The surface to be bound on this bacterial VapC family toxin, from a type II toxin-antitoxin system, mixes two kinds of chemistry. Small and branched hydrophobic side chains, mostly on helices, lie beside acidic and hydroxyl groups, so a binder has to cover nonpolar surface without stranding the polar groups around it.

Target sequence: MVVDTSALIALLGMEAEAARVAAALESEATRLISAATVVETGLVIESRYGAQGGRELDLLIAKAELSIQPVTAEQAEVPVKRQGA

Starting design, a helical minibinder of 93 residues: MSAEEALEEFFREYKRAAIIMENDYSEEKLLEIFRAIRRASRNVIRAYKRDKEEVRRVFRERRRELISQLSEKYREEFDRALDAFERYVLENQ

This is the structural model for those sequences.
């Protein structure tokens, strides 16, 4: 599955949908995140929660074993739509 | 730090990330670069608070320059990330 910015912000901010996102991540063997998503999320989360937010993002990437990859629009569309397949 | 200097550092690190992704992928190196981008963003924010129009102008110029240098594979996603920085970070100052 491809993890996007909104999913990461929900997890890092402990939003209402965090449990659904966490369950989706745990159900997949492969968890992809684009480099652009990491940068975007980091900039937003540090703006909102300070340097601690950025550290939490780095820990989340490591602990959830998110694979940072060049994710094109084609790749993002295919992995997400094929998660059920 | 001037707007030009802050944005030069910010976009230099973005370009480094794109080069690593395209040529010598290393997750550890990318994470280091992303931390540097986050640090540089603080200088951009400080410059923005002093002169919003100057930072907007320089940011958009440097954004166009960077995007023109990226392979087609990365343009849309990086451009989207830079657009989000302008809208959700700078414009909320």
């Amino acid at each position: 599955m491809v993890v996007d910015t909104s999913a990461l912000i929900a997890l890092l901010g402990m939003e209402a949908e965090a449990a659904r996102v966490a369950a989706a991540l745990e159900s997949e063997a492969t968890r992809l995140i684009s480099a652009a998503t990491v940068v975007e999320t980091g900039l937003v989360i540090e703006s909102r929660y300070g340097a601690q937010g950025g550290r939490e993002l780095d820990l989340l990437i490591a602990k959830a074993e998110l694979s940072i990859q060049p994710v094109t629009a084609e790749q993002a569309e295919v992995p997400v739509k094929r998660q059920g397949a | 730090m001037s707007a030009e200097e802050a944005l030069e550092e910010f976009f230099r690190e973005y370009k480094r990330a794109a080069i690593i992704m395209e040529n010598d992928y290393s997750e550890e190196k990318l994470l280091e670069i992303f931390r540097a981008i986050r640090r540089a963003s603080r200088n951009v924010i400080r410059a923005y608070k002093r002169d919003k129009e100057e930072v907007r102008r320089v940011f958009r110029e440097r954004r166009r320059e960077l995007i023109s240098q990226l392979s087609e594979k990365y343009r849309e996603e990086f451009d989207r990330a830079l657009d989000a920085f302008e809208r959700y970070v700078l414009e909320n100052q």

All structures and binding outcomes here come from computed predictions of the interface, not from measurement. Each mutant is made from the baseline, the best design up to that point, and compared with it. Mutations always refer to the binder.

E76Q leaves predicted binding about the same. Position 76, in the binder's fourth helix, holds no steady contact with the target as glutamate or glutamine, so removing its charge appears to matter little.

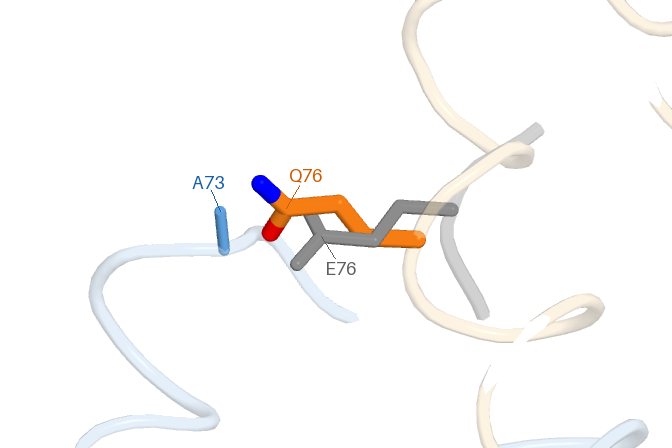
E76Q near target Ala73, with the old side chain in gray, the new one in orange and target residues in blue. In every panel, a dashed line is a polar contact in that particular model; the discussion ignores those that don't recur across predictions.

R35Y/V89Q also makes no appreciable difference to the prediction. In the second helix, Tyr35 gives up the arginine's marginal contact with target Asp58. In the fourth, Gln89 hydrogen-bonds to target Ser47, against which the valine rested. The new bond brings the pair no net benefit.

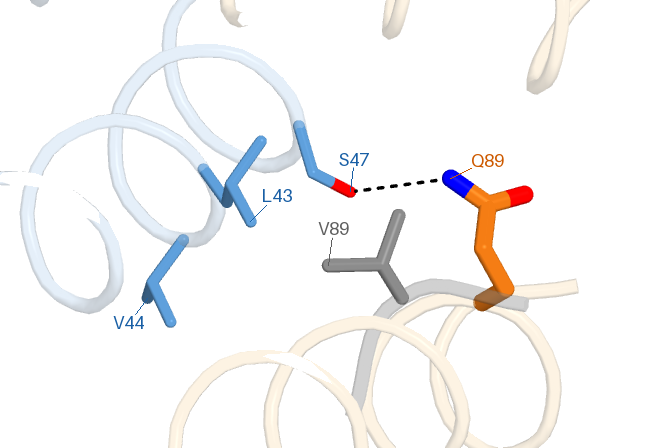
V89Q with target Leu43, Val44 and Ser47.

R38L gives a predicted loss. The binder's Arg38, in the second helix, lies along target Gly42, Glu46 and Gly54 and forms salt bridges with Glu46 and Asp58. Leucine is shorter and cannot pair with these acids, which probably explains why the mutant cannot be placed reliably on the target.

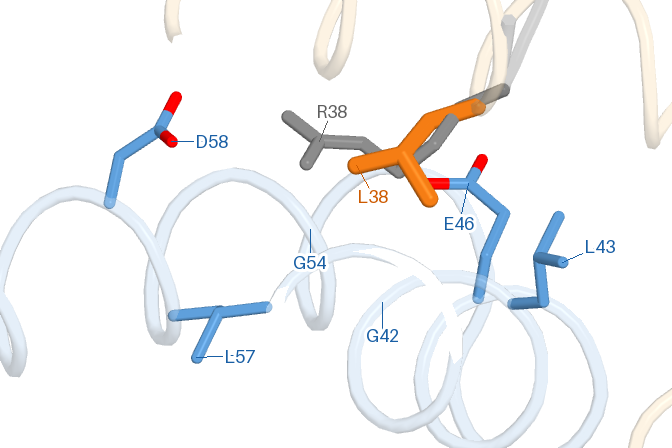
R38L with target Gly42, Glu46, Gly54, Asp58 and their neighbors.

E76D is neutral in the prediction. The shorter acid likewise finds no lasting partner. Elsewhere, binder Glu77 gains a hydrogen bond to the backbone of target Ala36 and some nonpolar contacts are exchanged, without net effect.

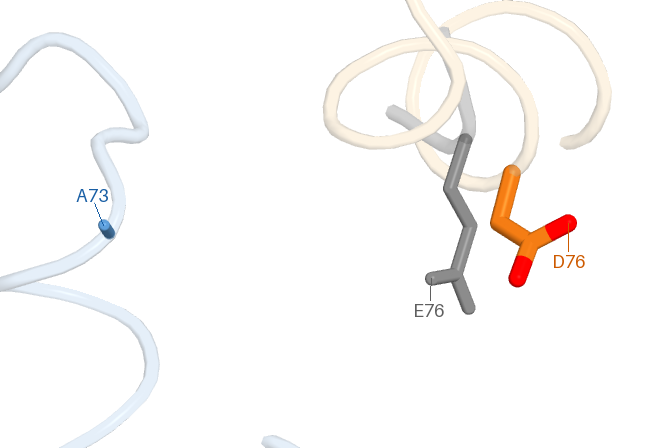
E76D near target Ala73.

With K73Q, predicted binding is essentially unchanged. The lysine, in the fourth helix, only grazes target Thr72, and the glutamine makes no steady contact, so little seems to be at stake.

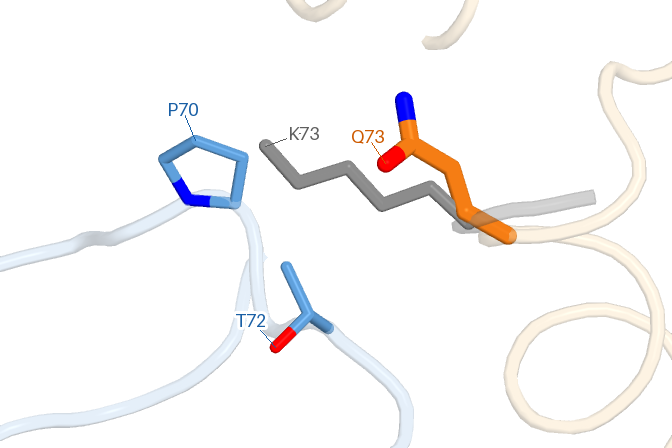
K73Q with target Pro70 and Thr72.

V89H comes out level with the baseline. Histidine keeps the contact with target Ser47 and adds a hydrogen bond to it, while binder Tyr25 and Ile37 lose their contacts with target Ile68 and Val39. As with glutamine, bonding to this serine yields no overall predicted gain.

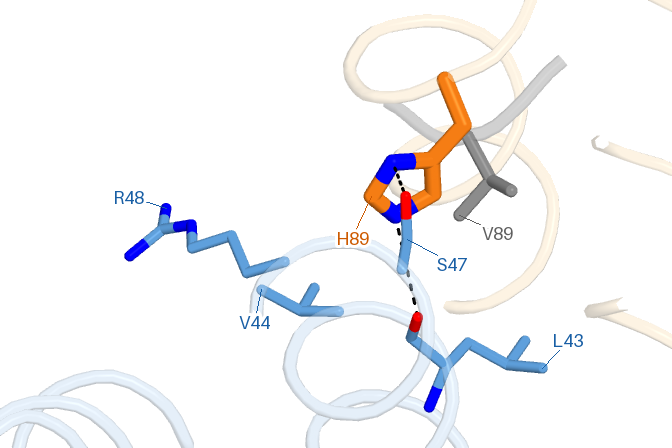
V89H with target Leu43, Val44, Ser47 and Arg48.

R42Y/E77Y produces a predicted loss. In the baseline, binder Arg42 forms a salt bridge with target Glu46, and binder Glu77 hydrogen-bonds to target Ser34 while resting against Ala36. With both charges replaced by bulky rings, no dependable binding arrangement emerges. Either mutation could be responsible.

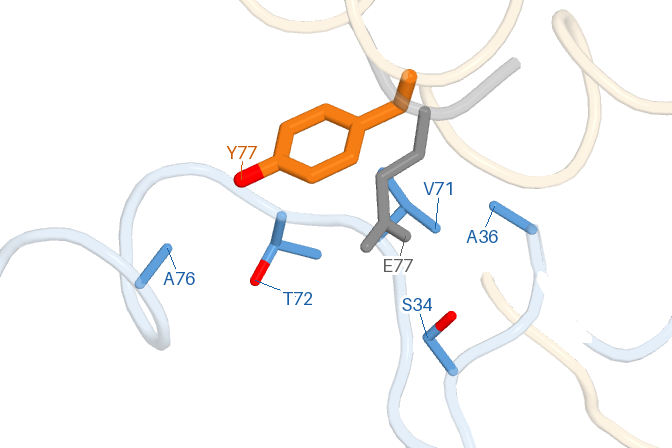
E77Y with target Ser34, Ala36, Val71, Thr72 and Ala76.

A84E has no clear effect on predicted binding. The alanine, in the fourth helix, sits against target Glu40, whereas the glutamate only brushes Ala36, perhaps avoiding a like charge. The binder's first helix loses some nonpolar contacts as its second gains others.

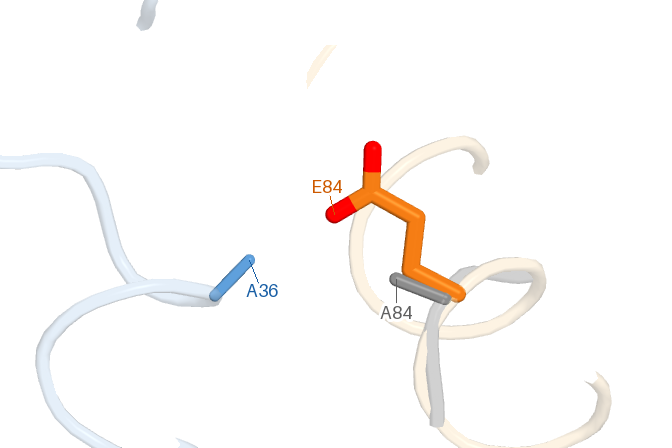
A84E near target Ala36, with the old binder overlaid on the new pose.

For F34Y/R38S, the result is a predicted loss. Binder Phe34, in the second helix, covers target Ala35, Val38, Val39 and Ile68. The mutant adds a hydroxyl at this hydrophobic patch and removes the arginine that pairs with target Glu46 and Asp58. Its placement is uncertain, and the two effects cannot be separated here.

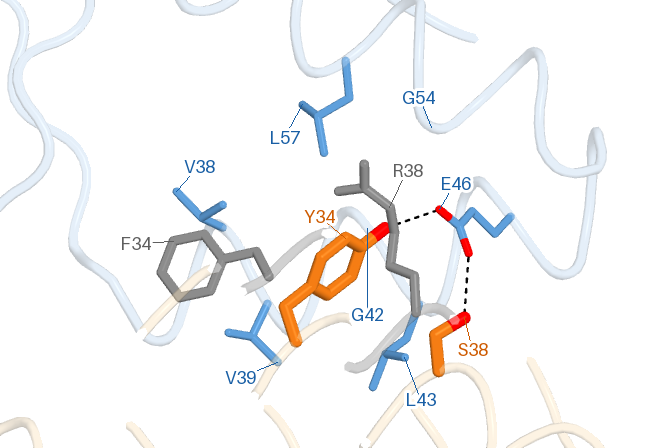
F34Y/R38S with target Val38, Val39, Glu46 and nearby residues.

E27N brings a predicted gain and becomes the baseline. The glutamate, in the second helix, lay against target Ile68, while the asparagine only lightly meets Leu66 and Ile68. The binder shifts, and its Leu30 takes up contact with Ile68 as its Tyr25 loses it. Trading a charge for leucine beside this hydrophobic side chain may be what helps.

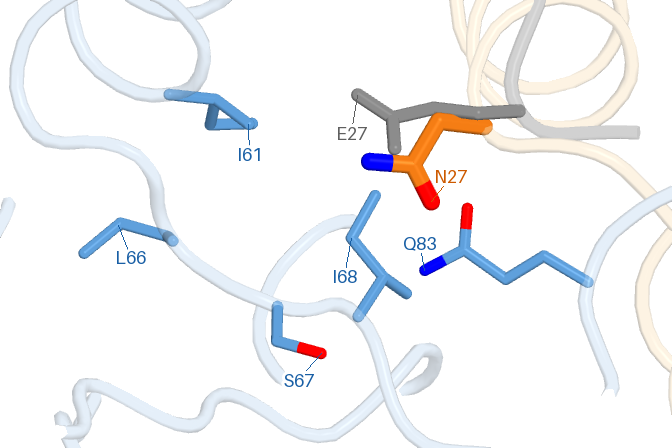
E27N with target Leu66, Ile68 and their neighbors.

Y88H adds a further predicted gain and is carried forward with E27N. Neither tyrosine nor histidine at this fourth-helix position touches the target steadily, so the contacts do not explain the result.

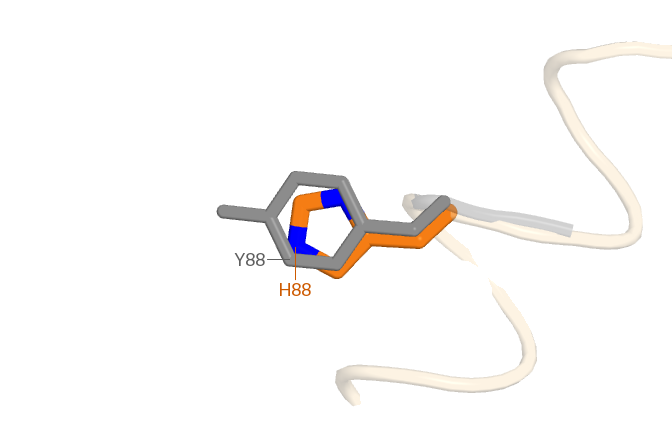
Y88H, with no target residue close enough to be drawn.

Q69S leaves the prediction much as it was. Position 69 belongs to the binder's third helix, and neither side chain engages the target.

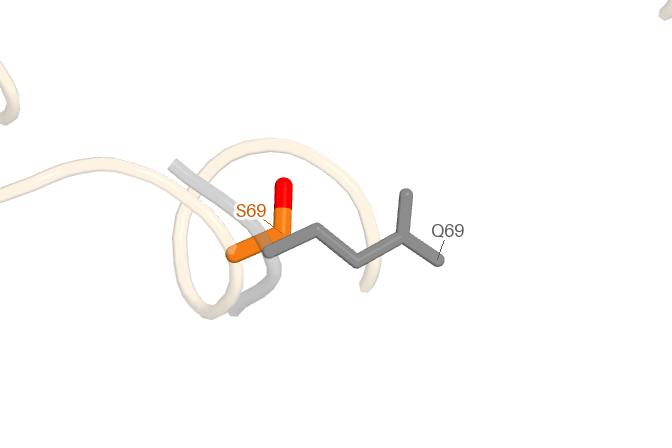
Q69S, with no target residue near enough to appear.

L30F/R38G causes a large predicted loss. Binder Phe30 extends beyond the leucine's contact with target Ile68 to Ala35, Val38 and Val39, and binder Phe34 moves its contacts from Ala35 toward Gly42 and Leu57. Gly38 scarcely reaches target Glu46, forfeiting the salt bridges and a hydrogen bond that the baseline arginine makes to the Gly54 backbone. The wider nonpolar coverage does not compensate, though Phe30 is not tested alone.

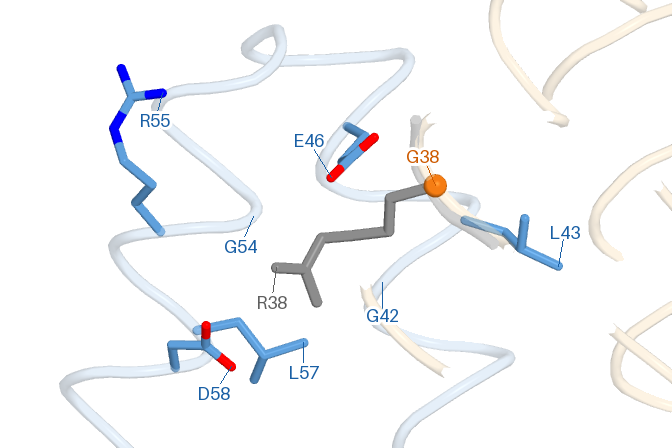
R38G with target Gly42, Glu46, Gly54, Asp58 and surrounding residues.

F34Y on its own gives a predicted loss. Tyrosine covers the same target Ala35, Val38 and Val39 as phenylalanine, but binder Arg38 loses its hydrogen bond to the Gly54 backbone. The hydroxyl is probably poorly accommodated among nonpolar side chains.

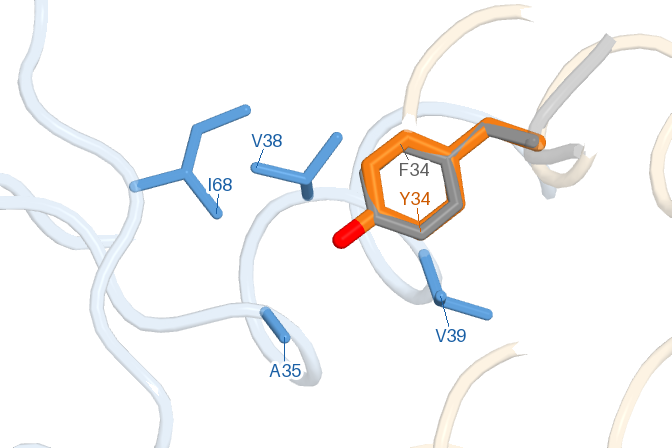
F34Y with target Ala35, Val38, Val39 and Ile68.

A large predicted loss follows M21F/E77W. In the first helix, Phe21 retains the methionine's contacts with target Ala35 and Pro70. Binder Glu77, which in this baseline hydrogen-bonds to target Ser34 and to both the side chain and backbone of Thr72, gives way to a tryptophan lying on Ala35, Ala36 and Val39. Binder Ile37, Tyr74 and Phe78 lose contacts too. The missing hydrogen bonds are a plausible cause, but crowding by Phe21 cannot be excluded.

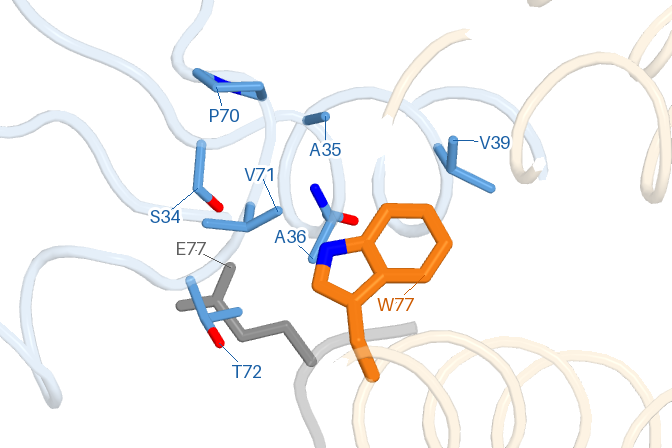
E77W with target Ser34, Ala35, Ala36, Val39, Thr72 and their neighbors.

R38Y/E77V likewise suffers a large predicted loss, and its position on the target is unresolved. Tyrosine cannot form salt bridges with target Glu46 and Asp58, and the valine side chain cannot hydrogen-bond to Ser34 or Thr72. The binder presumably loses polar anchors on separate helices at once.

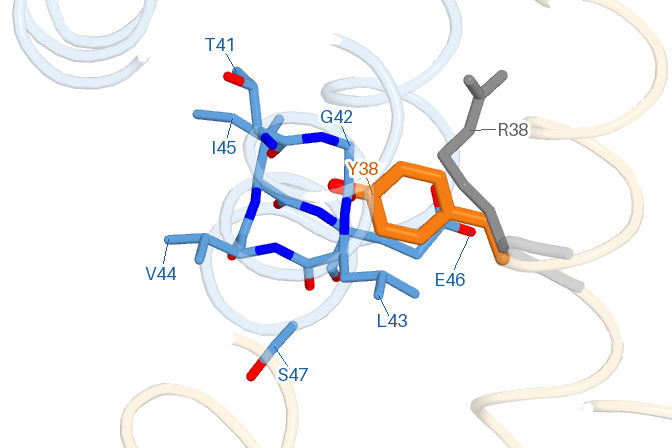
R38Y with target Thr41 through Ser47, the mutant overlaid on the earlier design's pose.

F34L results in a predicted loss. Leucine still meets target Val38 and Val39 but no longer reaches Ala35, and a new contact between binder Leu31 and target Ile61 does not make up the difference. Taken with F34Y, this suggests that the patch suits a full, nonpolar ring.

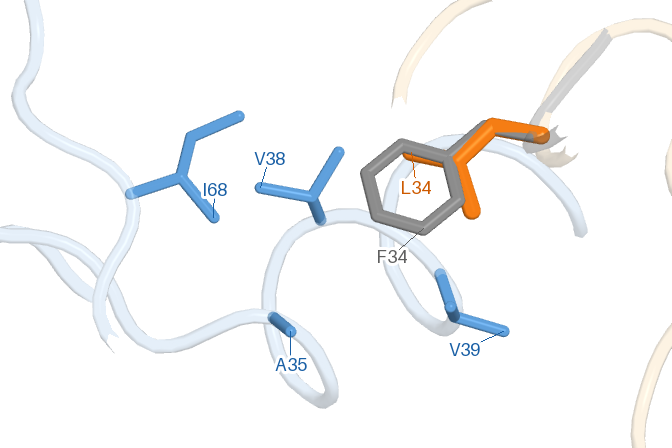
F34L with target Ala35, Val38, Val39 and Ile68.

A3P/M21L yields a predicted gain and becomes the baseline. Position 3, near the start of the first helix, has no steady target contact before or after, and Leu21 meets target Ala35 and Pro70 as methionine did. Binder Asn27 and Arg38 even lose hydrogen bonds to the target backbone. The contacts offer no explanation, and neither mutation can be credited alone.

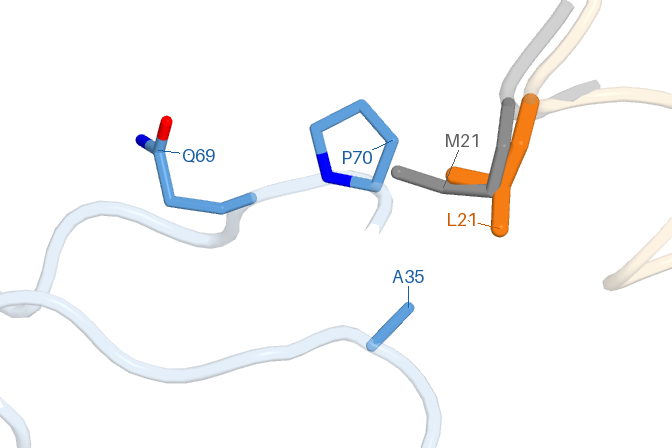
M21L with target Ala35, Gln69 and Pro70.

F85I leads to a large predicted loss. Both side chains, in the fourth helix, lie against target Leu43, but with isoleucine the binder's Glu77 loses its hydrogen bonds to target Thr72, and its Arg42 sits less closely on Glu46. Despite some new contacts elsewhere, the smaller, branched residue may seat the helix less well than the ring does.

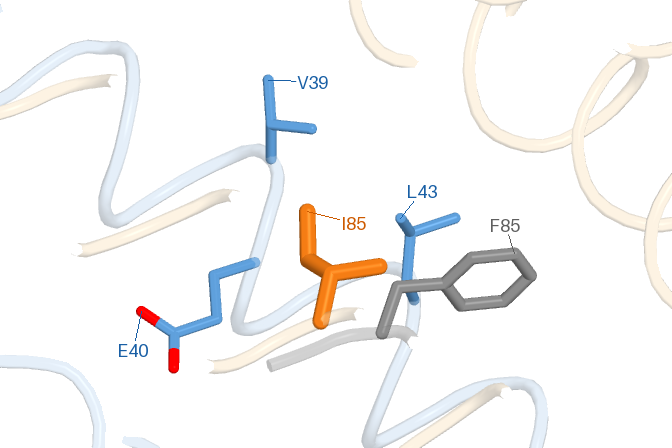
F85I with target Val39, Glu40 and Leu43.

The best design overall carries A3P/M21L/E27N/Y88H. It shows a large predicted gain over the start, and its interface is modelled with confidence.

Final sequence: MSPEEALEEFFREYKRAAIILENDYSNEKLLEIFRAIRRASRNVIRAYKRDKEEVRRVFRERRRELISQLSEKYREEFDRALDAFERHVLENQ

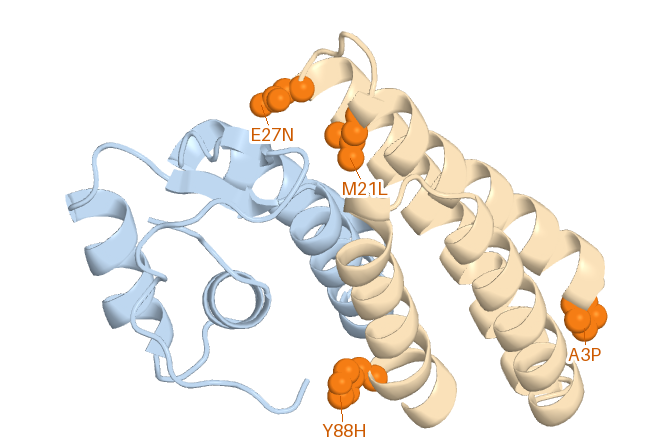
The final complex, with the target in pale blue, the binder in pale orange and side chains that differ from the start as orange spheres.

Against this target, the predictions favor hydrophobic cover flanked by matched polar groups. The binder's Phe34 suits target Ala35, Val38 and Val39, and its Phe85 suits Leu43. Around them, binder Leu21 covers target Ala35 and Pro70, and binder Leu30 covers Ile68, with asparagine preferred to glutamate at nearby position 27. The target's Glu46 and Asp58 call for long, positive side chains, above all binder Arg38, supported in the final model by Arg42 and Arg35. Target Ser34 and Thr72 appear to want a hydrogen-bond acceptor such as binder Glu77, although positions 42 and 77 are changed only alongside other mutations.

The predictions argue against replacing Arg38 with an uncharged residue, adding a hydroxyl to Phe34, or exchanging Phe34 or Phe85 for a smaller aliphatic side chain, and they caution against nonpolar or aromatic residues at binder position 77. Binder positions 69, 73, 76, 84 and 89 tolerate the substitutions tried, and an added hydrogen bond to target Ser47 brings no predicted gain.